# Tuning a helical minibinder against a Fulvivirga TerB family protein

How do you make a small helical protein stick to a surface where greasy and aromatic side chains lie among charged ones? It has to cover the nonpolar patches without crowding them or stranding a charge. The target here is a TerB family tellurite resistance protein from Fulvivirga, possibly just one domain of it. All structures and binding outcomes below are computed, and none has been checked by experiment.

Target: MNIFPSHLTADEKETLFNMPIYVTLLIAGADNKIDDSEISTAIELARLSKTFSRQELTDYYNIASEDFAEKLQSVMEDLPQTNESRAKYLVGELEKLNDILPRLDRRFAIDFYESAKALAKKIAKSSGGILGYWAIGYEESQLIGLDMIDDPSEY

Starting binder, 69 residues: MSEEEEEELEELIDRLVRAVMAAASFFFDQALNEAIKRGDVDREEIREKYARSFDVEEIRRILREILSR

This is the structural model for those sequences.
């Protein structure tokens, strides 16, 4: 089964496969004030594990994790120099998914978005800090909820 | 670069490295979960696969080089 239609451009595929890097950098730079009572690690992981049951999403993450250091370096080299501009850039890259996800298989797009939110929560819990370096202009709940991406379940 | 600026840079690098390692843990958990579902669990094979993609020293060097420019 082909999860990426043949008429996606190379740039669109790059945006899709860089999603984990965009989320990682955005959330790591955010001011994350997550209440531990709101997020139970054991319960949340069990729910996320059920969400990731599809082979296509597993195949996606296998590809996205390949050569991660090289992908990270490429994205970092394109980042703007100021912290304020970095958040806007990363949000802008994620917003491009709004033109891409509606053209994918709907079930995959739903699972993709849910997995991206799970990744954001994982990073927020492990960032170790509340100090934001470049999340200027965004509420923490908007960033962790990935509100810049339209929910594919509501297409 | 001043001592204060160098300390701030190192703190940012440490934070980003921690975030990347959290992403690596997420990828590893997904790979392990899928292997368990298939009944073909080789934890060391999965660990080796992700060690190449998530070499902490390489990631730290990349971040320091770019962010110190």
């Amino acid at each position: 089964m082909n999860i990426f239609p043949s008429h996606l451009t190379a740039d669109e595929k790059e945006t899709l496969f860089n999603m984990p890097i965009y989320v990682t950098l955005l959330i790591a730079g955010a001011d994350n004030k997550i209440d531990d009572s709101e997020i139970s690690t054991a319960i949340e992981l069990a729910r996320l594990s059920k969400t990731f049951s599809r082979q296509e999403l597993t195949d996606y993450y296998n590809i996205a994790s390949e050569d991660f250091a090289e992908k990270l370096q490429s994205v970092m080299e394109d980042l703007p120099q100021t912290n304020e501009s970095r958040a806007k850039y990363l949000v802008g890259e994620l917003e491009k998914l709004n033109d891409i996800l509606p053209r994918l298989d709907r079930r995959f797009a739903i699972d993709f978005y849910e997995s991206a939110k799970a990744l954001a929560k994982k990073i927020a819990k492990s960032s170790g800090g509340i100090l934001g370096y470049w999340a200027i202009g965004y509420e923490e709940s908007q960033l962790i909820g990935l509100d810049m991406i339209d929910d594919p379940s509501e297409y | 670069m001043s001592e204060e600026e160098e300390e701030e840079l190192e703190e940012l690098i440490d934070r980003l490295v921690r975030a990347v390692m959290a992403a690596a843990s997420f990828f590893f958990d997904q790979a392990l979960n899928e292997a368990i579902k298939r009944g073909d669990v080789d934890r060391e094979e999965i660990r080796e696969k992700y060690a190449r993609s998530f070499d902490v020293e390489e990631i730290r060097r990349i971040l320091r080089e770019i962010l110190s420019r």

Each candidate is built on and compared with the reference, the best design so far. Mutations are always in the binder.

## Lys37→Arg

With Lys37→Arg, predicted recognition of the target stays about the same. On helix 1, lysine only grazes target Phe52 and Ser53. Arginine rests against target Arg54, where like charges may offset the added contact. The reference stays.

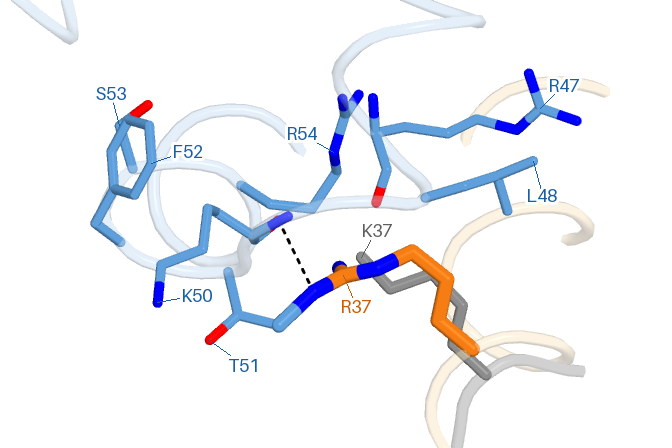
Lys37→Arg near target Phe52, Ser53 and Arg54, with the old side chain gray, the new one orange and target residues blue. Each close-up shows one of several predicted models, with close polar atoms joined by dashes; the description keeps to bonds found in a majority of the models.

## Leu12→Phe and Arg69→Gln

Given these mutations, the candidate is expected to fall short of the reference. Leu12, on helix 1, lies against target Tyr133 and Trp134; phenylalanine meets target Arg86 instead, and the pose shifts. At the binder's tail, Gln69 loses arginine's faint touch on target Glu77. Either change could be responsible.

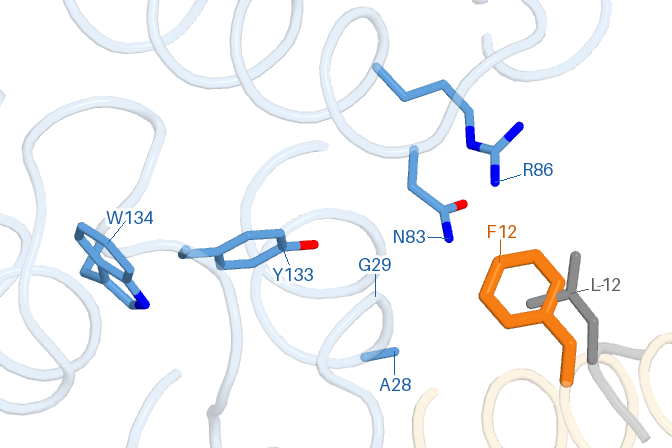
Leu12→Phe with target Arg86, Tyr133 and Trp134.

## Leu12→Asn and Arg18→Tyr

This pair brings a large predicted affinity loss. On helix 1, Tyr18 reaches target Ile34 and Glu38, whereas arginine only brushes target Ser126 and Ser127. But Asn12 finds no steady partner, and binder Leu16 and Ala19 leave target Trp134 and Ala28. A small amide probably suits that aromatic patch poorly.

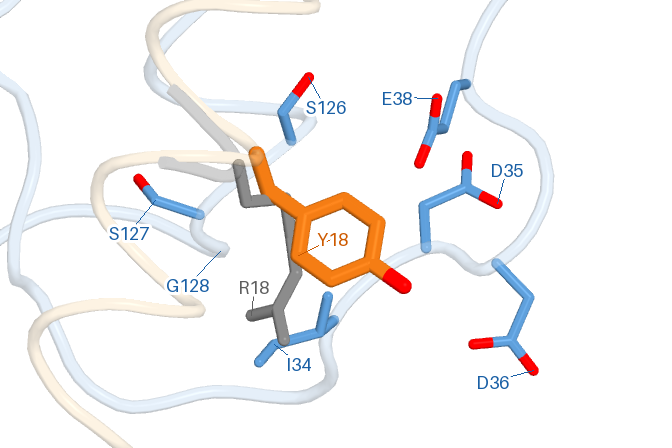
Leu12→Asn's companion mutation, Arg18→Tyr, with target Ile34, Glu38, Ser126 and Ser127.

## Arg18→Met and Ile59→Ser

After these mutations, the binder is predicted to hold on far more loosely, and no reliable pose emerges. Arg18 makes little contact, while Ile59 on helix 3 sits against target Leu72. Losing that hydrophobic pairing to serine is the likelier cause, though it is not isolated.

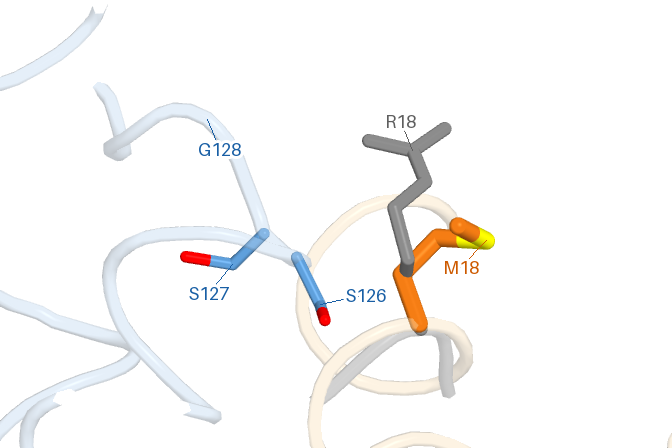
Arg18→Met with target Ser126, Ser127 and Gly128.

## Arg15→Phe and Phe26→Tyr

Here modelled binding is much weaker, with no trustworthy placement. On helix 1, Arg15 hydrogen-bonds to the target's Ala30 backbone and leans on its Tyr133. Phe26 nestles among target Phe52, Tyr61, Ala118, Leu119 and Lys122. The pair removes a hydrogen-bond donor and may push a hydroxyl into a largely nonpolar pocket.

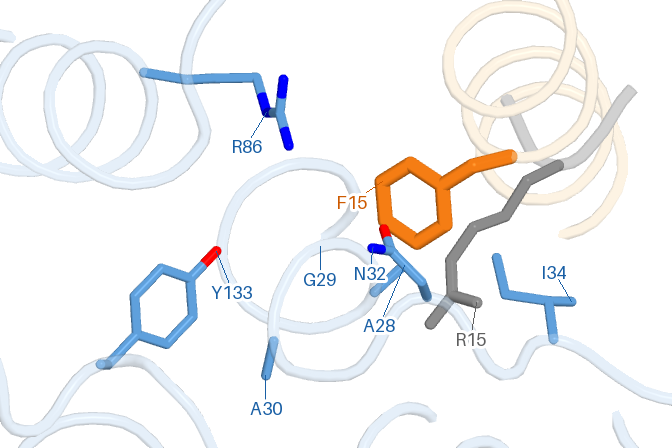
Arg15→Phe with target Ala30, Arg86 and Tyr133.

## Ala19→Gln and Lys37→Leu

Make these two changes and predicted recognition deteriorates sharply, leaving the pose uncertain. Lys37 is peripheral, but Ala19 on helix 1 meets target Ala28. Two alanines in contact imply a close approach, so glutamine may simply not fit.

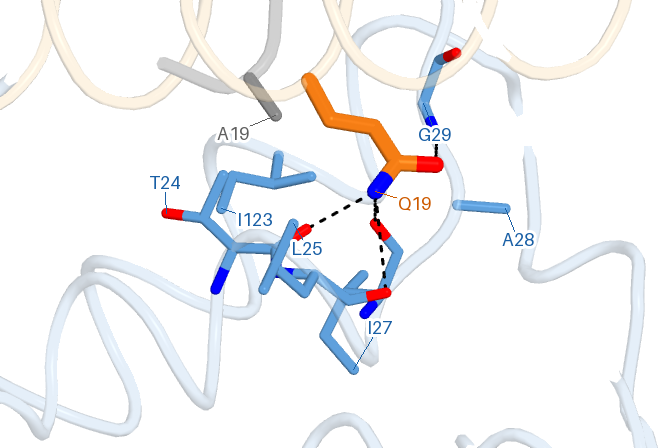
Ala19→Gln with target Thr24, Leu25 and Ala28.

## Leu12→Arg

Given Leu12→Arg alone, expect binding far below the reference. Arginine keeps neither of leucine's partners, target Tyr133 and Trp134, and binder Arg15, Leu16 and Ala19 lose contacts too. Together with the phenylalanine and asparagine results, this suggests that position 12 needs a medium-sized aliphatic side chain.

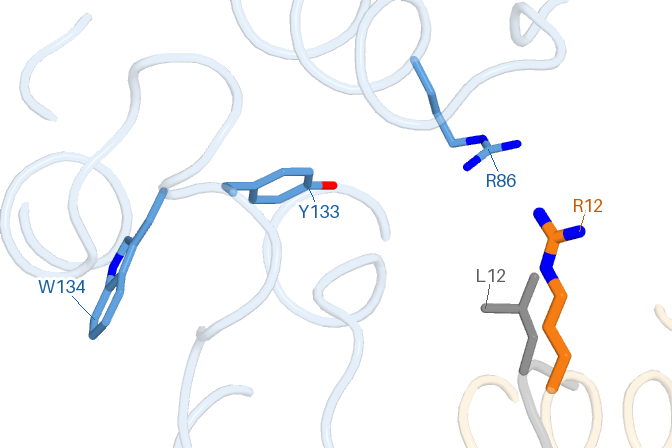
Leu12→Arg with target Arg86, Tyr133 and Trp134.

## Phe26→Leu and Ile62→Tyr

The prediction is a steep affinity loss, without a dependable pose. Leucine may underfill the pocket that Phe26 occupies. On helix 3, tyrosine may be too bulky where Ile62 meets target Ala69 and Gln73. The two effects cannot be separated.

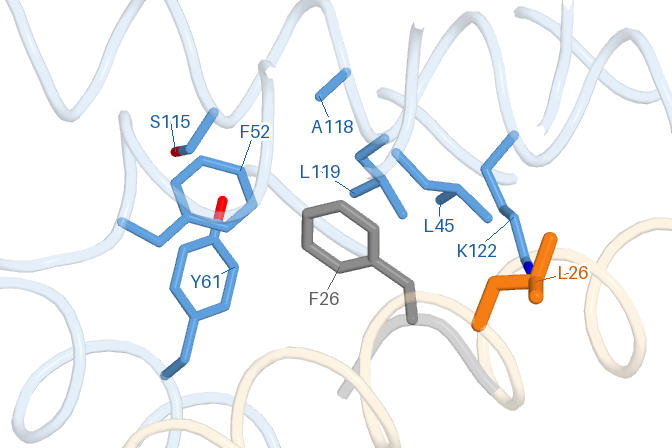
Phe26→Leu, overlaid on the reference pose, with target Phe52, Tyr61, Leu119 and Lys122.

## Phe26→Trp and Glu58→Met

After this pair, the modelled grip is far looser, and the binder has no settled placement. Tryptophan may overfill the Phe26 pocket, while methionine replaces a helix 3 glutamate that touches target Ala69. Tyrosine, leucine and tryptophan at 26 all accompany large drops, hinting at a precise fit, although each comes with a second mutation.

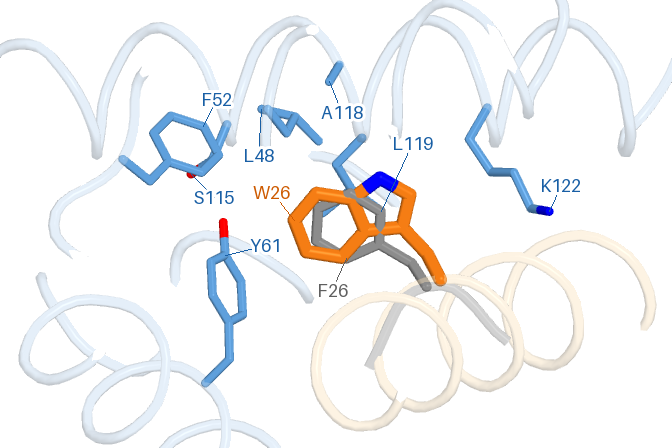
Phe26→Trp with target Phe52, Tyr61, Ala118 and Leu119.

## Gln30→Phe

The Gln30→Phe candidate has stronger computed binding than the reference. From helix 1, glutamine reaches only target Phe52; phenylalanine also contacts target Leu57, Thr58 and Tyr61. Covering this mostly hydrophobic patch apparently outweighs losing the binder's Leu12 contact with target Trp134 and its Arg15 hydrogen bond. This becomes the reference.

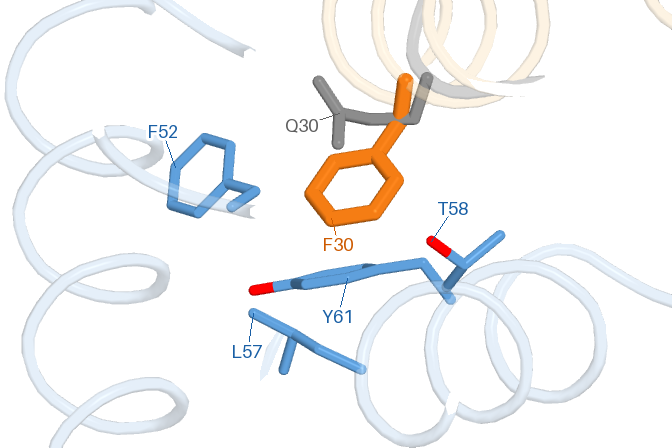
Gln30→Phe with target Phe52, Leu57, Thr58 and Tyr61.

## Asn33→Leu and Tyr50→Leu

Add these mutations and predicted recognition improves. On helix 1, Leu33 keeps asparagine's partners, target Leu45 and Ser49, plausibly offering the former a better nonpolar match. Position 50, on helix 2, only skims the target with either residue. Binder Glu34 gains a hydrogen bond to target Asn62, though it also nears the like-charged Asp59. Neither mutation can claim sole credit, and both carry forward.

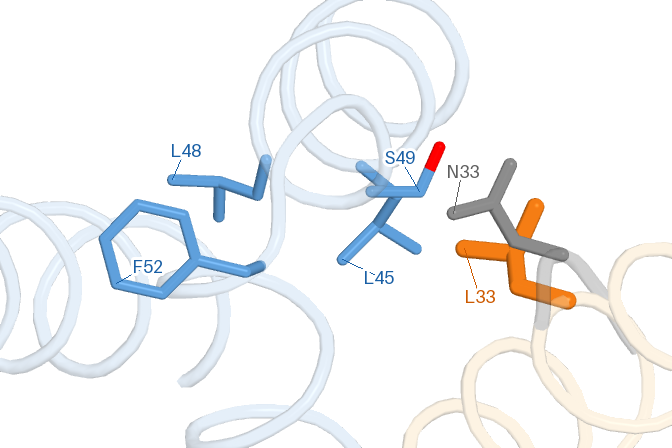
Asn33→Leu with target Leu45, Leu48, Ser49 and Phe52.

## Glu8→Asn and Asp29→Ala

Given this pair, the candidate is expected to trail the reference. Both sit on helix 1, where Glu8 hardly reaches target Tyr133 and Asn8 has no steady contact. Ala29 touches target Glu44 but gives up aspartate's salt bridge to target Lys122, and binder Ser25 loses its hydrogen bond to that lysine. Those polar losses probably explain the decline.

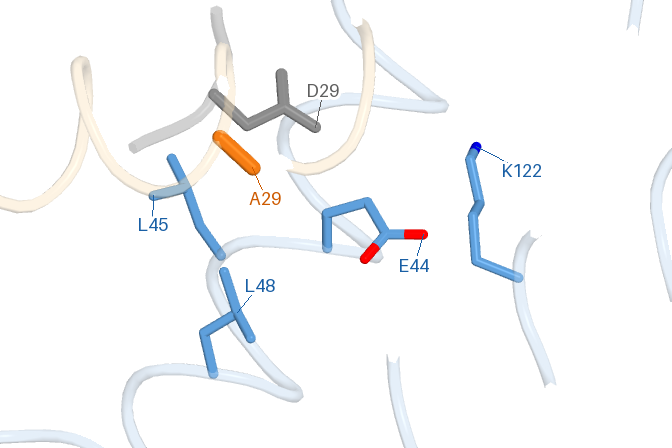
Asp29→Ala with target Glu44, Leu45 and Lys122.

## Phe30→Met and Lys37→Arg

These mutations give a predicted affinity gain. In the current reference, Phe30 contacts target Leu45, Leu57 and Tyr61. Methionine keeps the latter two and trades Leu45 for Phe52, which binder Leu33 now reaches as well. Arg37 settles against target Gln55. A flexible hydrophobe may fit better beside Leu33, but arginine, neutral earlier, could contribute in this new setting. Both join the reference.

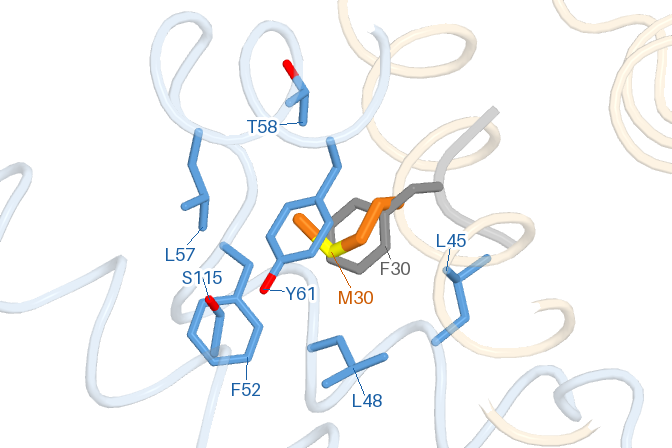
Phe30→Met with target Leu45, Phe52, Leu57 and Tyr61.

## Phe27→Leu and Phe54→Met

After these changes, the binder is predicted to hold on much more loosely. Leu27, on helix 1, retains phenylalanine's partners: target Pro20, Tyr61, Ala64, Ser65 and Phe68. Met54, in a loop, likewise still touches target Phe68. The retained contacts don't explain the drop, though binder Val20 leaves target Phe68 and the Ser25 hydrogen bond disappears.

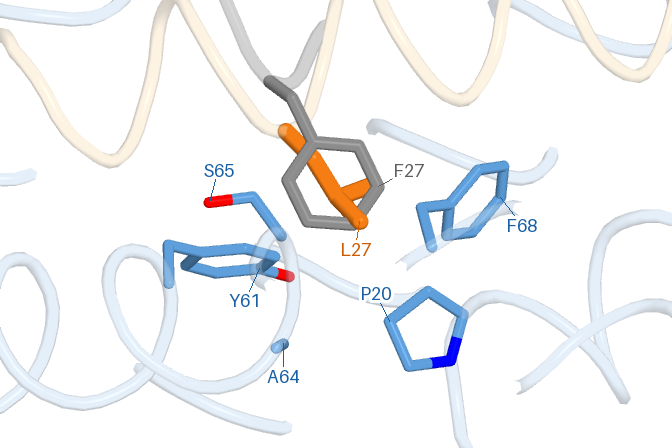
Phe27→Leu with target Pro20, Tyr61, Ala64, Ser65 and Phe68.

## Ala22→Val and Phe27→Leu

For this candidate, computed binding is far weaker than the reference's. On helix 1, Val22 adds target Lys122 and Ser126 to alanine's contact with Ile123. Leu27 again keeps its partners, and binder Val20 and Ser25 suffer the same losses as before. The shared mutation is the natural suspect: leucine may touch the same residues without filling the space a ring does.

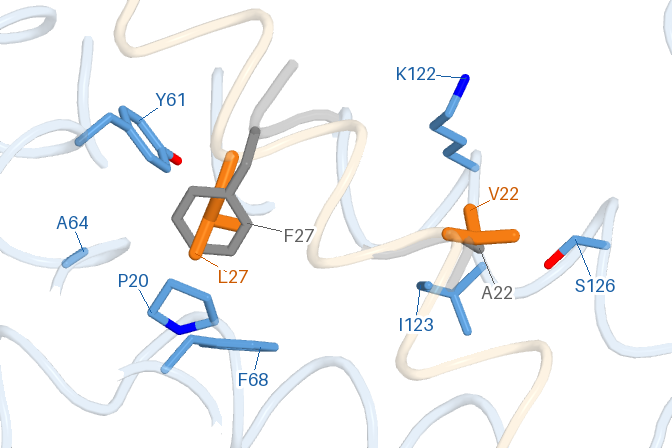
Phe27→Leu and Ala22→Val with target Tyr61, Phe68, Lys122 and Ile123.

## Leu33→Asn and Glu34→Tyr

With these mutations, predicted recognition deteriorates badly. Leu33 spans target Leu45, Leu48, Ser49 and Phe52, whereas asparagine keeps only Ser49. Next along helix 1, Tyr34 contacts target Gln55 and Thr58, shedding the repulsion from Asp59 but also the hydrogen bond to Asn62. Lost hydrophobic cover fits the earlier gain with Leu33, though tyrosine may share the blame.

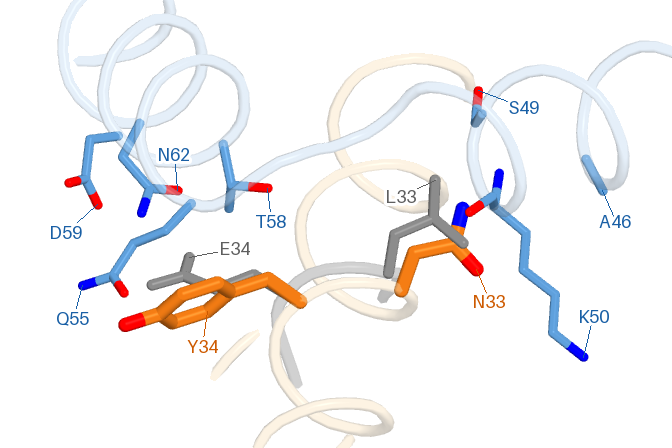
Leu33→Asn and Glu34→Tyr with target Ser49, Gln55, Thr58 and Asn62.

## The resulting design

The best design carries Gln30→Met, Asn33→Leu, Lys37→Arg and Tyr50→Leu. It is predicted to bind far better than the starting binder, with a confidently modelled interface.

Final sequence: MSEEEEEELEELIDRLVRAVMAAASFFFDMALLEAIRRGDVDREEIREKLARSFDVEEIRRILREILSR

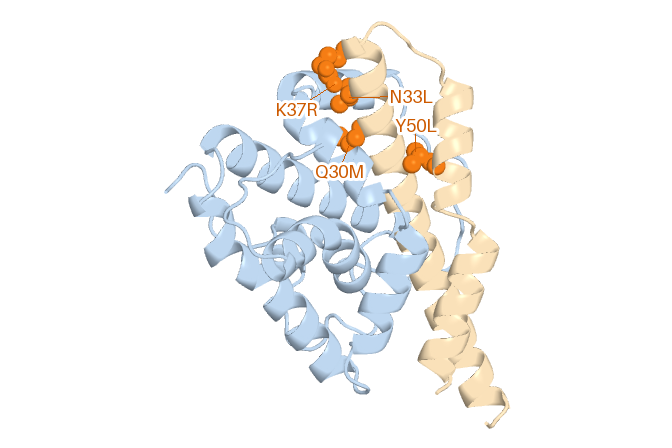
The final complex, with the target pale blue, the binder pale orange and side chains that differ from the start as orange spheres.

## What this target wants

The predictions favor a largely hydrophobic helix 1 face with well-matched shapes. Keep phenylalanine at binder position 26, against target Tyr61 and Leu119, and at 27, against target Pro20 and Phe68. Use leucine at 12 beside target Tyr133, and keep 19 small. Cover the target's Leu45, Phe52 and Leu57 with hydrophobes at 30 and 33, where methionine and leucine are the best combination tried. On helix 3, retain the aliphatic Ile59, Ile62, Leu63, Ile66 and Leu67 along target Ala69 to Glu77.

The models also favor keeping binder Ser25 and Asp29 paired with target Lys122, and Glu34 with target Asn62. They argue against charge at 12, polar replacements at 33 or 59, and resizing the phenylalanines at 26 and 27. Only the first of those warnings rests on a single mutation; the others are inferred from pairs.